# Designing a Minibinder against an ISL3 Family Transposase Protein

The target is a transposase ISL3 family protein from Actinomycetota, possibly one domain of the full protein. The surface covered by the binder has two characters. One part is greasy, formed by Leu3, Val6 and Leu7 of an N-terminal helix, Leu23 and Leu32 on neighbouring strands, and Phe70 and Leu73 in a loop. The other is helical and mixed, with Trp115, Ala124 and Leu128 close to the basic Arg119. Charged residues, among them Arg2, Arg9, Asp25 and Glu30, fringe the site.

Target sequence: MRLTRVLHRQAGLERAAVEGVRLDDDTDGEVLVISARPRKGAARRCGRCRARAPWYDRGWGRRWWRHLDFGTLRVVIEAAVPRVDCAEHGPTVIAVPWARHGARFTTAFEDTAAWLAARTSASAVTGLLRIAWRSVVAIVGRAVDAAAGADRLAGLKRIGIDEVAYGKGHAT

The binder is a minibinder of 63 residues whose two helices both face this surface. In the starting design, helix 1 places Glu4, Ile7 and Phe8 on the target's helices and Phe15, Val19 and Val22 towards its N-terminal helix and Phe70. Helix 2 lays Leu40, Leu44 and Ile47 over the greasy part, while Lys43 forms a salt bridge with target Glu30.

Starting sequence: GKKEEIIFYASQIAFATEVLAVIEAQRSSGGSDSSEERELLDKLEKIAVKTFEESLKAIEELL

In silico complex, binder last:
């Protein structure tokens, strides 16, 4: 289905396989549900460190991540999240290509929220994304931490940038 | 600020335009869609048109 290819590209699901697309109704209106899974090459990795690890169990069923709205239509990604037995972290849900570990929103949603939050009013961010400001604060924290993650910070530390400099963007 | 809000709405227009193009291409190919798939495409088309129109109006009001 060509529509799934567009949704795949827009949602940042290029390293995922789309299993189906459906419309559901809920109390807040219609929801587009994109069922997905990691491609075989991306599967079976620890959600915390992305190291390959043996399967542990099927986990606790399916999870949902809020993605960016399409106009008035809410969009969610739905997937099973089995666990792997990570050598460093023990039993941990798998990494998924569309979201950071522990997030309830897609990476695309979080990056959009962080970009807007740095550049416009709180009322604009909460209105455009249809979320509470408390959610924006939590999302921004994860997006900033991910941008400053070990791989990215390793390069910055070699040029003399440290974790104190990482925090100064909040003080303005 | 207003520039970032305009960029947000412009991205919604771009996405809505892409969705409409894909729907038109799918219908023109003459595929044997299920009634459920046709209903999905019809609804997404209406939402894409509305999104395009509302986003354009929002940009005009910010200028």
């Amino acid at each position: 289905m060509r529509l799934t290819r567009v949704l795949h590209r827009q949602a940042g699901l290029e390293r995922a396989a789309v299993e189906g697309v459906r419309l559901d109704d809920d109390t807040d209106g219609e929801v587009l549900v994109i069922s997905a899974r990691p491609r075989k090459g991306a599967a079976r990795r620890c959600g915390r460190c992305r190291a390959r690890a043996p399967w542990y169990d099927r986990g606790w069923g399916r999870r949902w991540w809020r993605h960016l709205d399409f106009g008035t239509l809410r969009v969610v990604i739905e997937a099973a999240v089995p666990r792997v037995d990570c050598a460093e972290h023990g039993p941990t849900v798998i990494a998924v290509p569309w979201a950071r570990h522990g997030a309830r929103f897609t990476t695309a949603f979080e990056d959009t929220a962080a970009w807007l939050a740095a550049r416009t009013s709180a009322s604009a961010v909460t209105g455009l994304l249809r979320i509470a400001w408390r959610s924006v604060v939590a999302i921004v924290g994860r997006a900033v931490d991910a941008a400053a993650g070990a791989d990215r910070l390793a390069g910055l530390k070699r040029i003399g940038i440290d974790e104190v400099a990482y925090g100064k963007g909040h003080a303005t | 600020g207003k520039k970032e809000e305009i960029i947000f709405y412009a991205s919604q227009i771009a996405f809505a335009t892409e969705v409409l193009a894909v729907i038109e291409a799918q219908r023109s190919s003459g595929g044997s869609d299920s009634s459920e798939e046709r209903e999905l495409l019809d609804k997404l088309e209406k939402i894409a048109v509305k999104t395009f129109e509302e986003s354009l109006k929002a940009i005009e009001e910010l200028l």

The structures and binding outcomes described here are all generated by a structure prediction model; none is measured. Each variant is compared with the running best, at first the starting design.

## 1. Tyr9→Arg, Val19→Ala and Leu44→Ile

The predicted binding outcome for Tyr9→Arg, Val19→Ala and Leu44→Ile, with the running best as the point of comparison, is a large loss. Tyr9 lies against target Leu128 and Val19 against target Phe70; Arg9 and Ala19 keep only marginal contact with them. Ile44 still meets target Leu3 and Phe70, as Leu44 does. The weakened nonpolar contact on helix 1 may contribute, but the three edits cannot be separated. The starting design is retained.

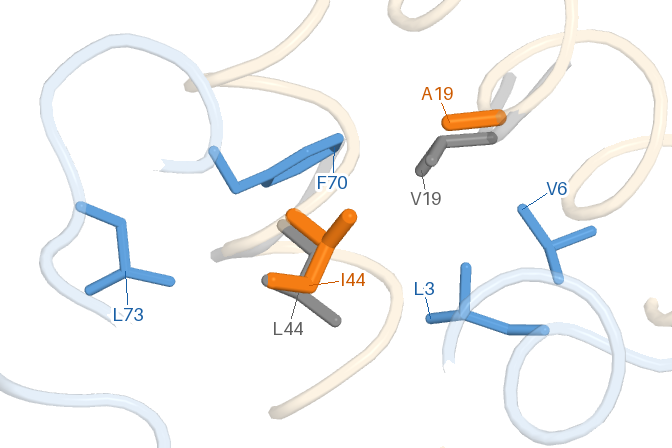
Leu44→Ile and Val19→Ala near target Leu3, Val6, Phe70 and Leu73, with old side chains gray, new ones orange and target residues blue. Dashes in these pictures mark polar contacts in a single prediction; a bond that most other predictions lack is treated as absent in the text.

## 2. Ile7→Met

Under Ile7→Met, the predicted interaction is essentially undisturbed. Ile7 sits on helix 1 against target Trp115, and Met7 occupies the same place. Both side chains are nonpolar and of similar bulk, which probably explains why the exchange matters so little. The running best does not change.

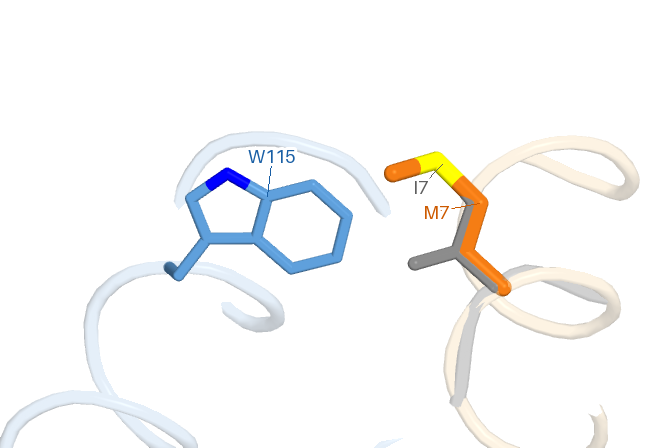
Ile7→Met beside target Trp115.

## 3. Ile47→Ser

The predicted effect of Ile47→Ser is strongly unfavorable for binding. Ile47, on helix 2, covers target Phe70 and Leu73. Ser47 still reaches both, and some contacts even appear elsewhere, including a hydrogen bond from the side chain of Thr51 to the backbone of target Gly71. The likely reason for the loss is that a small, polar side chain is a poor partner for two greasy residues. The running best stays in place.

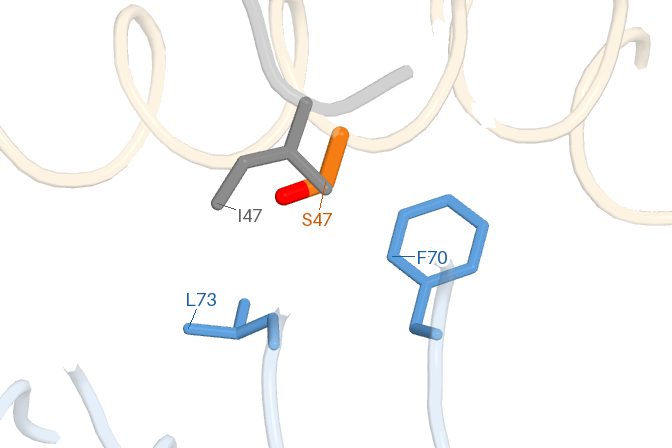
Ile47→Ser beside target Phe70 and Leu73.

## 4. Leu40→Phe

For Leu40→Phe, the predicted direction of binding to the target is neither up nor down. Leu40, near the start of helix 2, touches target Leu23. Phe40 spreads further, over target Leu3, Val21, Arg22, Leu23 and Leu32, and the side chain of Gln12 gains a hydrogen bond to the backbone of target Asp69. The contacts do not explain why this wider reach brings no predicted benefit. Leu40 is kept.

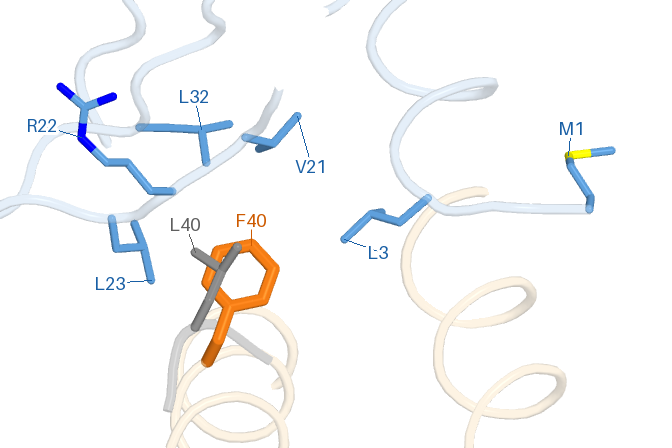
Leu40→Phe near target Met1, Leu3, Val21, Arg22, Leu23 and Leu32.

## 5. Glu4→Gln, Glu37→Val and Leu41→Ile

Introduced together into the running best, Glu4→Gln, Glu37→Val and Leu41→Ile produce a predicted loss in binding to the target. Position 4, at the start of helix 1, lies against target Trp115 and Arg119 before and after the change. Position 37 has no steady contact in either form, and position 41 only grazes target Leu3. The contacts therefore leave the loss unexplained, though Gln4 no longer offers a negative charge to Arg119, which may matter. No single edit can be blamed, and the running best is retained.

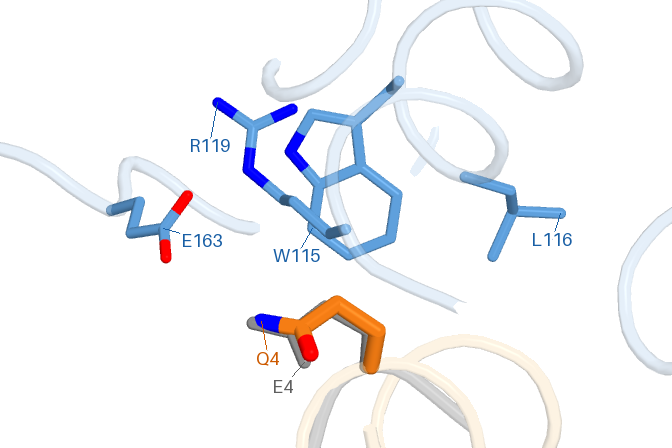
Glu4→Gln near target Trp115, Leu116, Arg119 and Glu163, with the old binder laid onto the new pose.

## 6. Leu44→Phe

The predicted binding outcome for Leu44→Phe, with the running best as the point of comparison, is a wash. Leu44, in the middle of helix 2, touches target Leu3 and Phe70. Phe44 adds target Leu7, Leu23, Leu32 and Leu73, while Glu37 gains a salt bridge with target Arg2. A large nonpolar side chain evidently fits here in the model, but the contacts do not show why the additions fail to help. Leu44 remains.

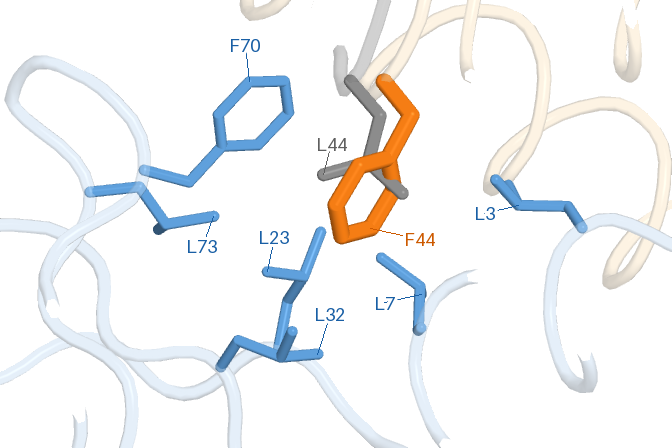
Leu44→Phe among target Leu3, Leu7, Leu23, Leu32, Phe70 and Leu73.

## 7. Glu4→Asn, Ile7→Tyr and Lys50→Tyr

With Glu4→Asn, Ile7→Tyr and Lys50→Tyr in place, the predicted interaction is severely undermined. In the running best, Glu4 lies on target Trp115 and Arg119, Ile7 on Trp115, and Lys50 only brushes target Thr72. The model does not place this variant on the target with any confidence, so its new contacts cannot be read. The removal of the negative charge at position 4 and the bulkier aromatic at position 7 are both possible contributors, but nothing isolates them. The running best stands.

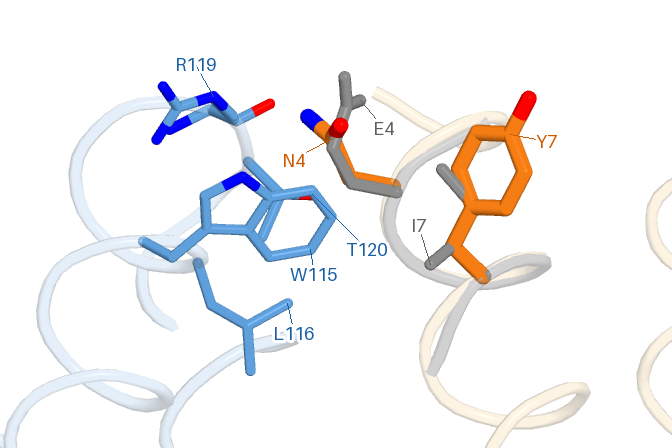
Glu4→Asn and Ile7→Tyr near target Trp115, Leu116, Arg119 and Thr120, with the variant laid onto the earlier design's pose.

## 8. Gln26→Lys

Gln26→Lys is predicted to be neutral for binding. Gln26, towards the end of helix 1, has only slight contact with target Met1, Arg2 and Leu3, and Lys26 has no steady contact at all. Since little is made here to begin with, little is probably lost. Gln26 is kept.

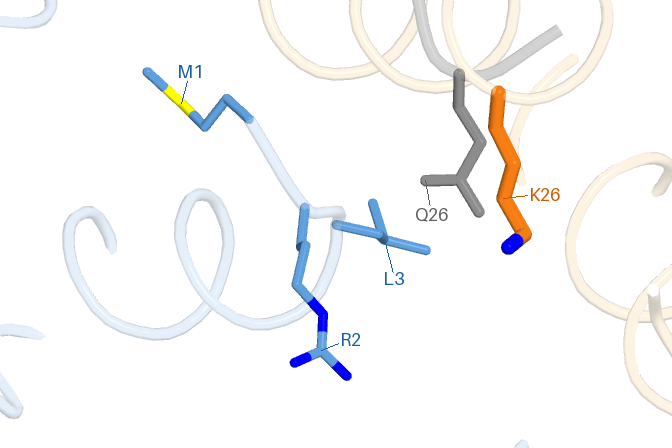
Gln26→Lys near target Met1, Arg2 and Leu3.

## 9. Val22→Ala

For Val22→Ala, the predicted direction of binding to the target is upward. Val22 rests on target Arg2, Leu3 and Val6 from helix 1. Ala22 touches them only lightly, and Glu18 gives up its contact with Val6. On contacts alone this looks like a weakening, so they do not explain the gain; a smaller side chain may simply relieve crowding. Ala22 is carried forward in the new running best.

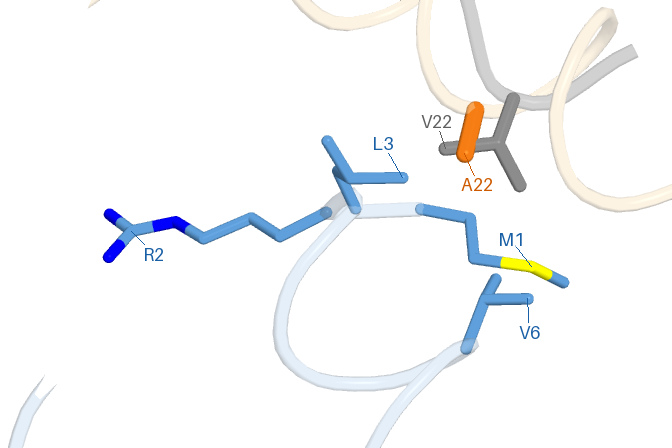
Val22→Ala near target Met1, Arg2, Leu3 and Val6.

## 10. Gln26→Asp

Introduced into the running best, Gln26→Asp produces a predicted gain in binding to the target. Gln26 makes only faint contact with target Arg2 and Leu3. Asp26 lies against Met1 and Arg2, and its side chain hydrogen-bonds to the backbone of Arg2 and Leu3. A negative charge beside a basic residue, together with these hydrogen bonds, is a plausible reason. Asp26 joins Ala22 in the running best.

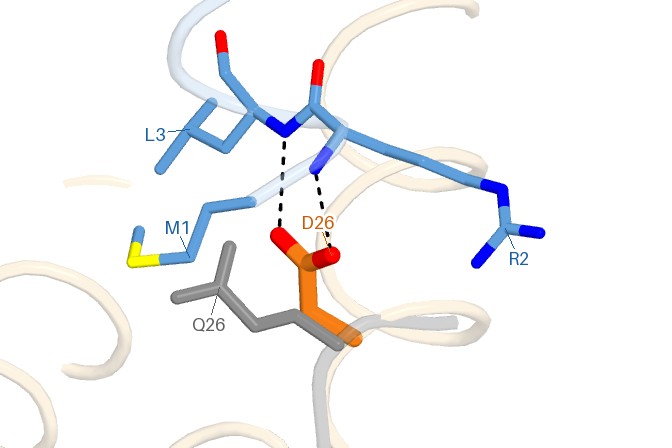
Gln26→Asp near target Met1, Arg2 and Leu3.

## 11. Glu5→Leu

The predicted binding outcome for Glu5→Leu, with the running best as the point of comparison, is a loss. Glu5 lies along target Ala124 and Leu128 on helix 1, whereas Leu5 shifts to target Thr120. The backbone of Gly1 loses its hydrogen bond to Thr120, and the side chain of Gln12 loses those to the backbone of Asp69 and Gly71. These missing polar contacts probably outweigh the greasier side chain. Glu5 is retained.

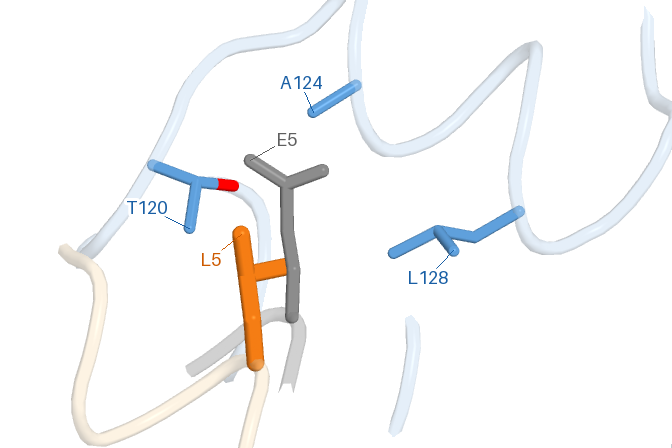
Glu5→Leu near target Thr120, Ala124 and Leu128.

## 12. Lys43→Arg, Leu44→Met and Thr51→Val

With Lys43→Arg, Leu44→Met and Thr51→Val, all on helix 2, the predicted interaction is reinforced. Lys43 pairs with target Glu30; Arg43 forms salt bridges with both Asp25 and Glu30. Leu44 touches target Leu3 and Leu32, and Met44 extends to Leu23, Phe70 and Leu73. Val51 keeps the contacts of Thr51 with Phe70 and Gly71. Better charge pairing and wider nonpolar cover are both plausible reasons, but the gain belongs to the set. All three edits enter the running best.

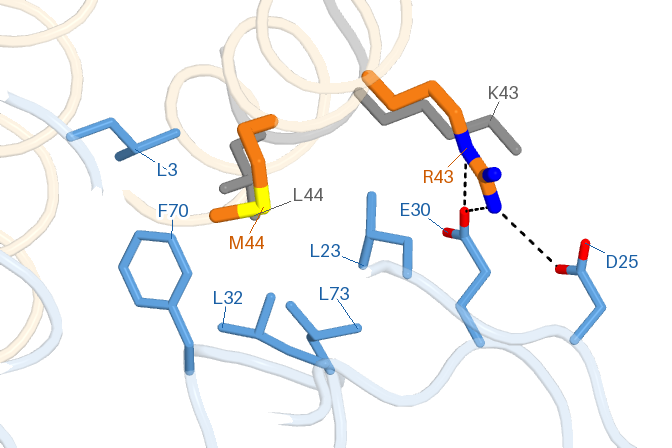
Leu44→Met and Lys43→Arg near target Leu3, Leu23, Asp25, Glu30, Leu32, Phe70 and Leu73.

## 13. Leu40→Phe, in the new running best

Leu40→Phe, tried again in the changed background, is predicted to be neutral for binding. Leu40 now touches target Leu3 and Leu23; Phe40 adds Met1, Val21, Arg22 and Leu32. In exchange, Glu37 loses Met1 and Met44 loses Leu32, so the new contacts may partly replace old ones. Leu40 stays.

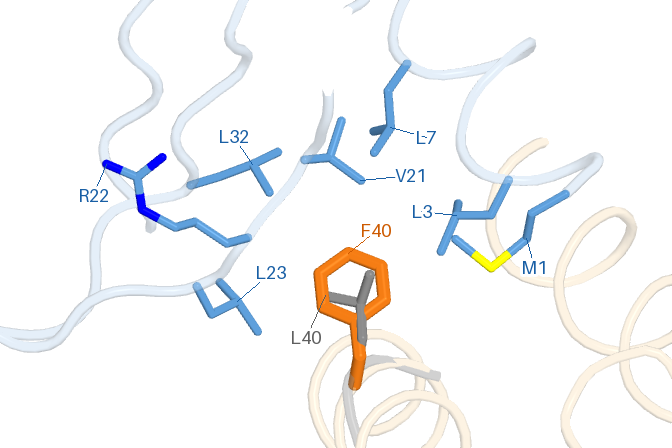
Leu40→Phe near target Met1, Leu3, Leu7, Val21, Arg22, Leu23 and Leu32.

## 14. Glu4→Asp

For Glu4→Asp, the predicted direction of binding to the target is flat. Asp4 is shorter than Glu4 but meets the same target residues, Trp115 and Arg119. It also keeps the negative charge near Arg119, which may be why the exchange is tolerated. The running best keeps Glu4.

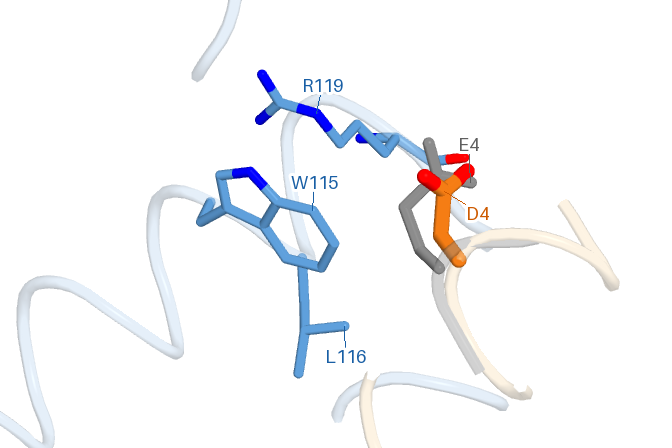
Glu4→Asp near target Trp115, Leu116 and Arg119.

## 15. Met44→Ala

Introduced into the running best, Met44→Ala produces a large predicted loss in binding to the target. Met44 covers target Leu3, Leu23, Leu32, Phe70 and Leu73, and Ala44 retains only a trace of contact with Leu3. Phe15 and Ile47 also lose contacts, with Leu7 and Leu23 respectively. The small side chain most likely leaves the greasy surface uncovered. Met44 is retained.

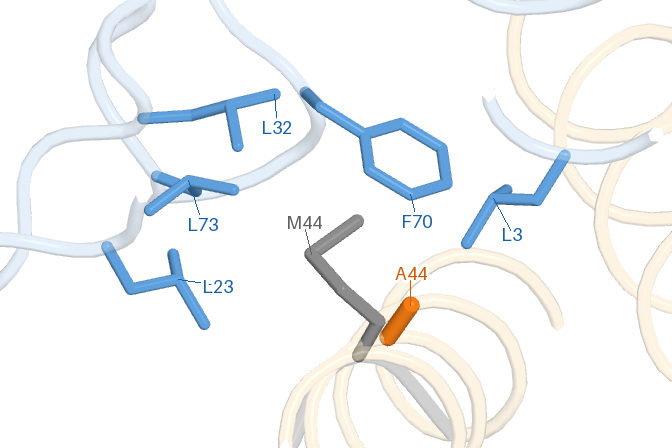
Met44→Ala among target Leu3, Leu23, Leu32, Phe70 and Leu73.

## 16. Ala16→Met

The predicted binding outcome for Ala16→Met, with the running best as the point of comparison, is a loss. Ala16 on helix 1 sits against target Phe70, as does Met16. Around it, however, Val19 loses Phe70, Leu40 loses Leu3, and the side chain of Gln12 loses its hydrogen bond to the backbone of Asp69. The larger side chain probably crowds its neighbours. Ala16 stays.

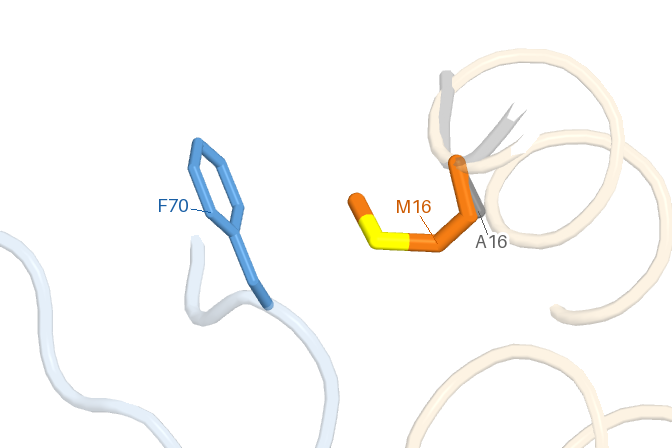
Ala16→Met beside target Phe70.

## 17. Phe15→Gln

Under Phe15→Gln, the predicted interaction is undisturbed overall. Phe15 lies on target Val6, Leu7, Gln10 and Phe70. Gln15 keeps Gln10 and Phe70, and its backbone hydrogen-bonds to Gln10, as Glu18 also now does. New polar contacts may offset the lost nonpolar ones. Phe15 is kept.

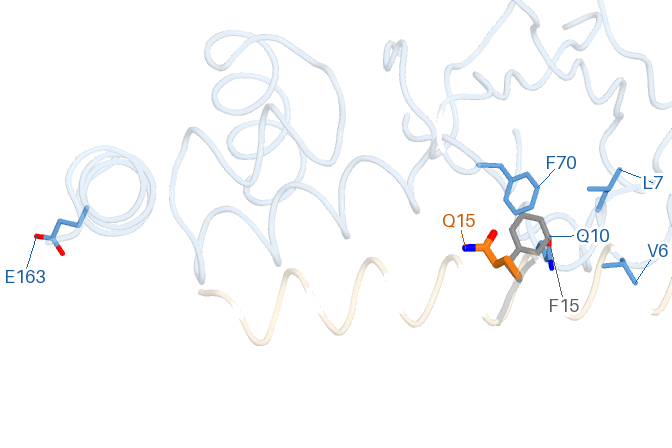
Phe15→Gln near target Val6, Leu7, Gln10, Phe70 and Glu163.

## The overall best design

The overall best is the variant from section 12, which combines Val22→Ala, Gln26→Asp, Lys43→Arg, Leu44→Met and Thr51→Val. Its predicted binding is far better than that of the starting design.

Final sequence: GKKEEIIFYASQIAFATEVLAAIEADRSSGGSDSSEERELLDRMEKIAVKVFEESLKAIEELL

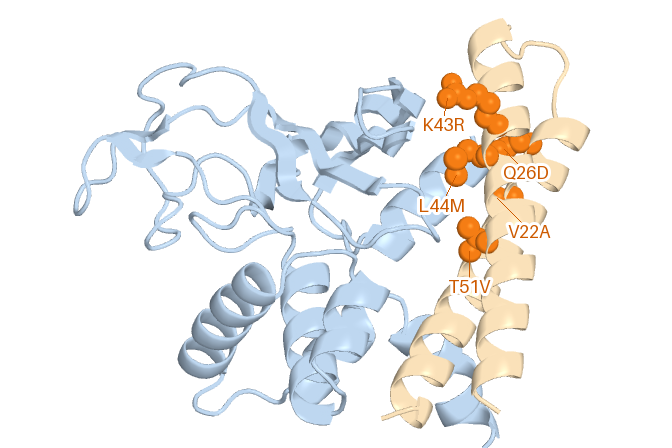
The whole final complex, with the target pale blue, the binder pale orange and the side chains that differ from the start shown as orange spheres.

## What this target wants from a binder

The predictions favor a nonpolar helix 2 over target Leu3, Leu23, Phe70 and Leu73. Position 44 needs bulk: Leu, Phe and Met all serve, whereas Ala is costly. Position 47 favors Ile over Ser, and position 40 accepts Leu or Phe equally. Arg43, facing Asp25 and Glu30, and Val51 belong to a favorable set, though their separate shares are unknown.

On helix 1, small residues are favored at positions 16 and 22, where Ala is predicted to do better than Met and Val respectively. Position 26 favors Asp, which reaches Arg2 and the backbone beside it; Lys is no better than Gln. Position 5 favors Glu over Leu. Position 4 accepts Glu or Asp near Arg119, while Gln and Asn appear only in sets that lose, so the case for an acid there is suggestive. Position 7 takes Ile or Met, and position 15 takes Phe or Gln.

The predictions advise against small or polar side chains at positions 44 and 47, and against added bulk at position 16. They also caution against judging an edit by its reach: Phe40 touches more of the target without a predicted gain, and Ala22 touches less yet is predicted to help.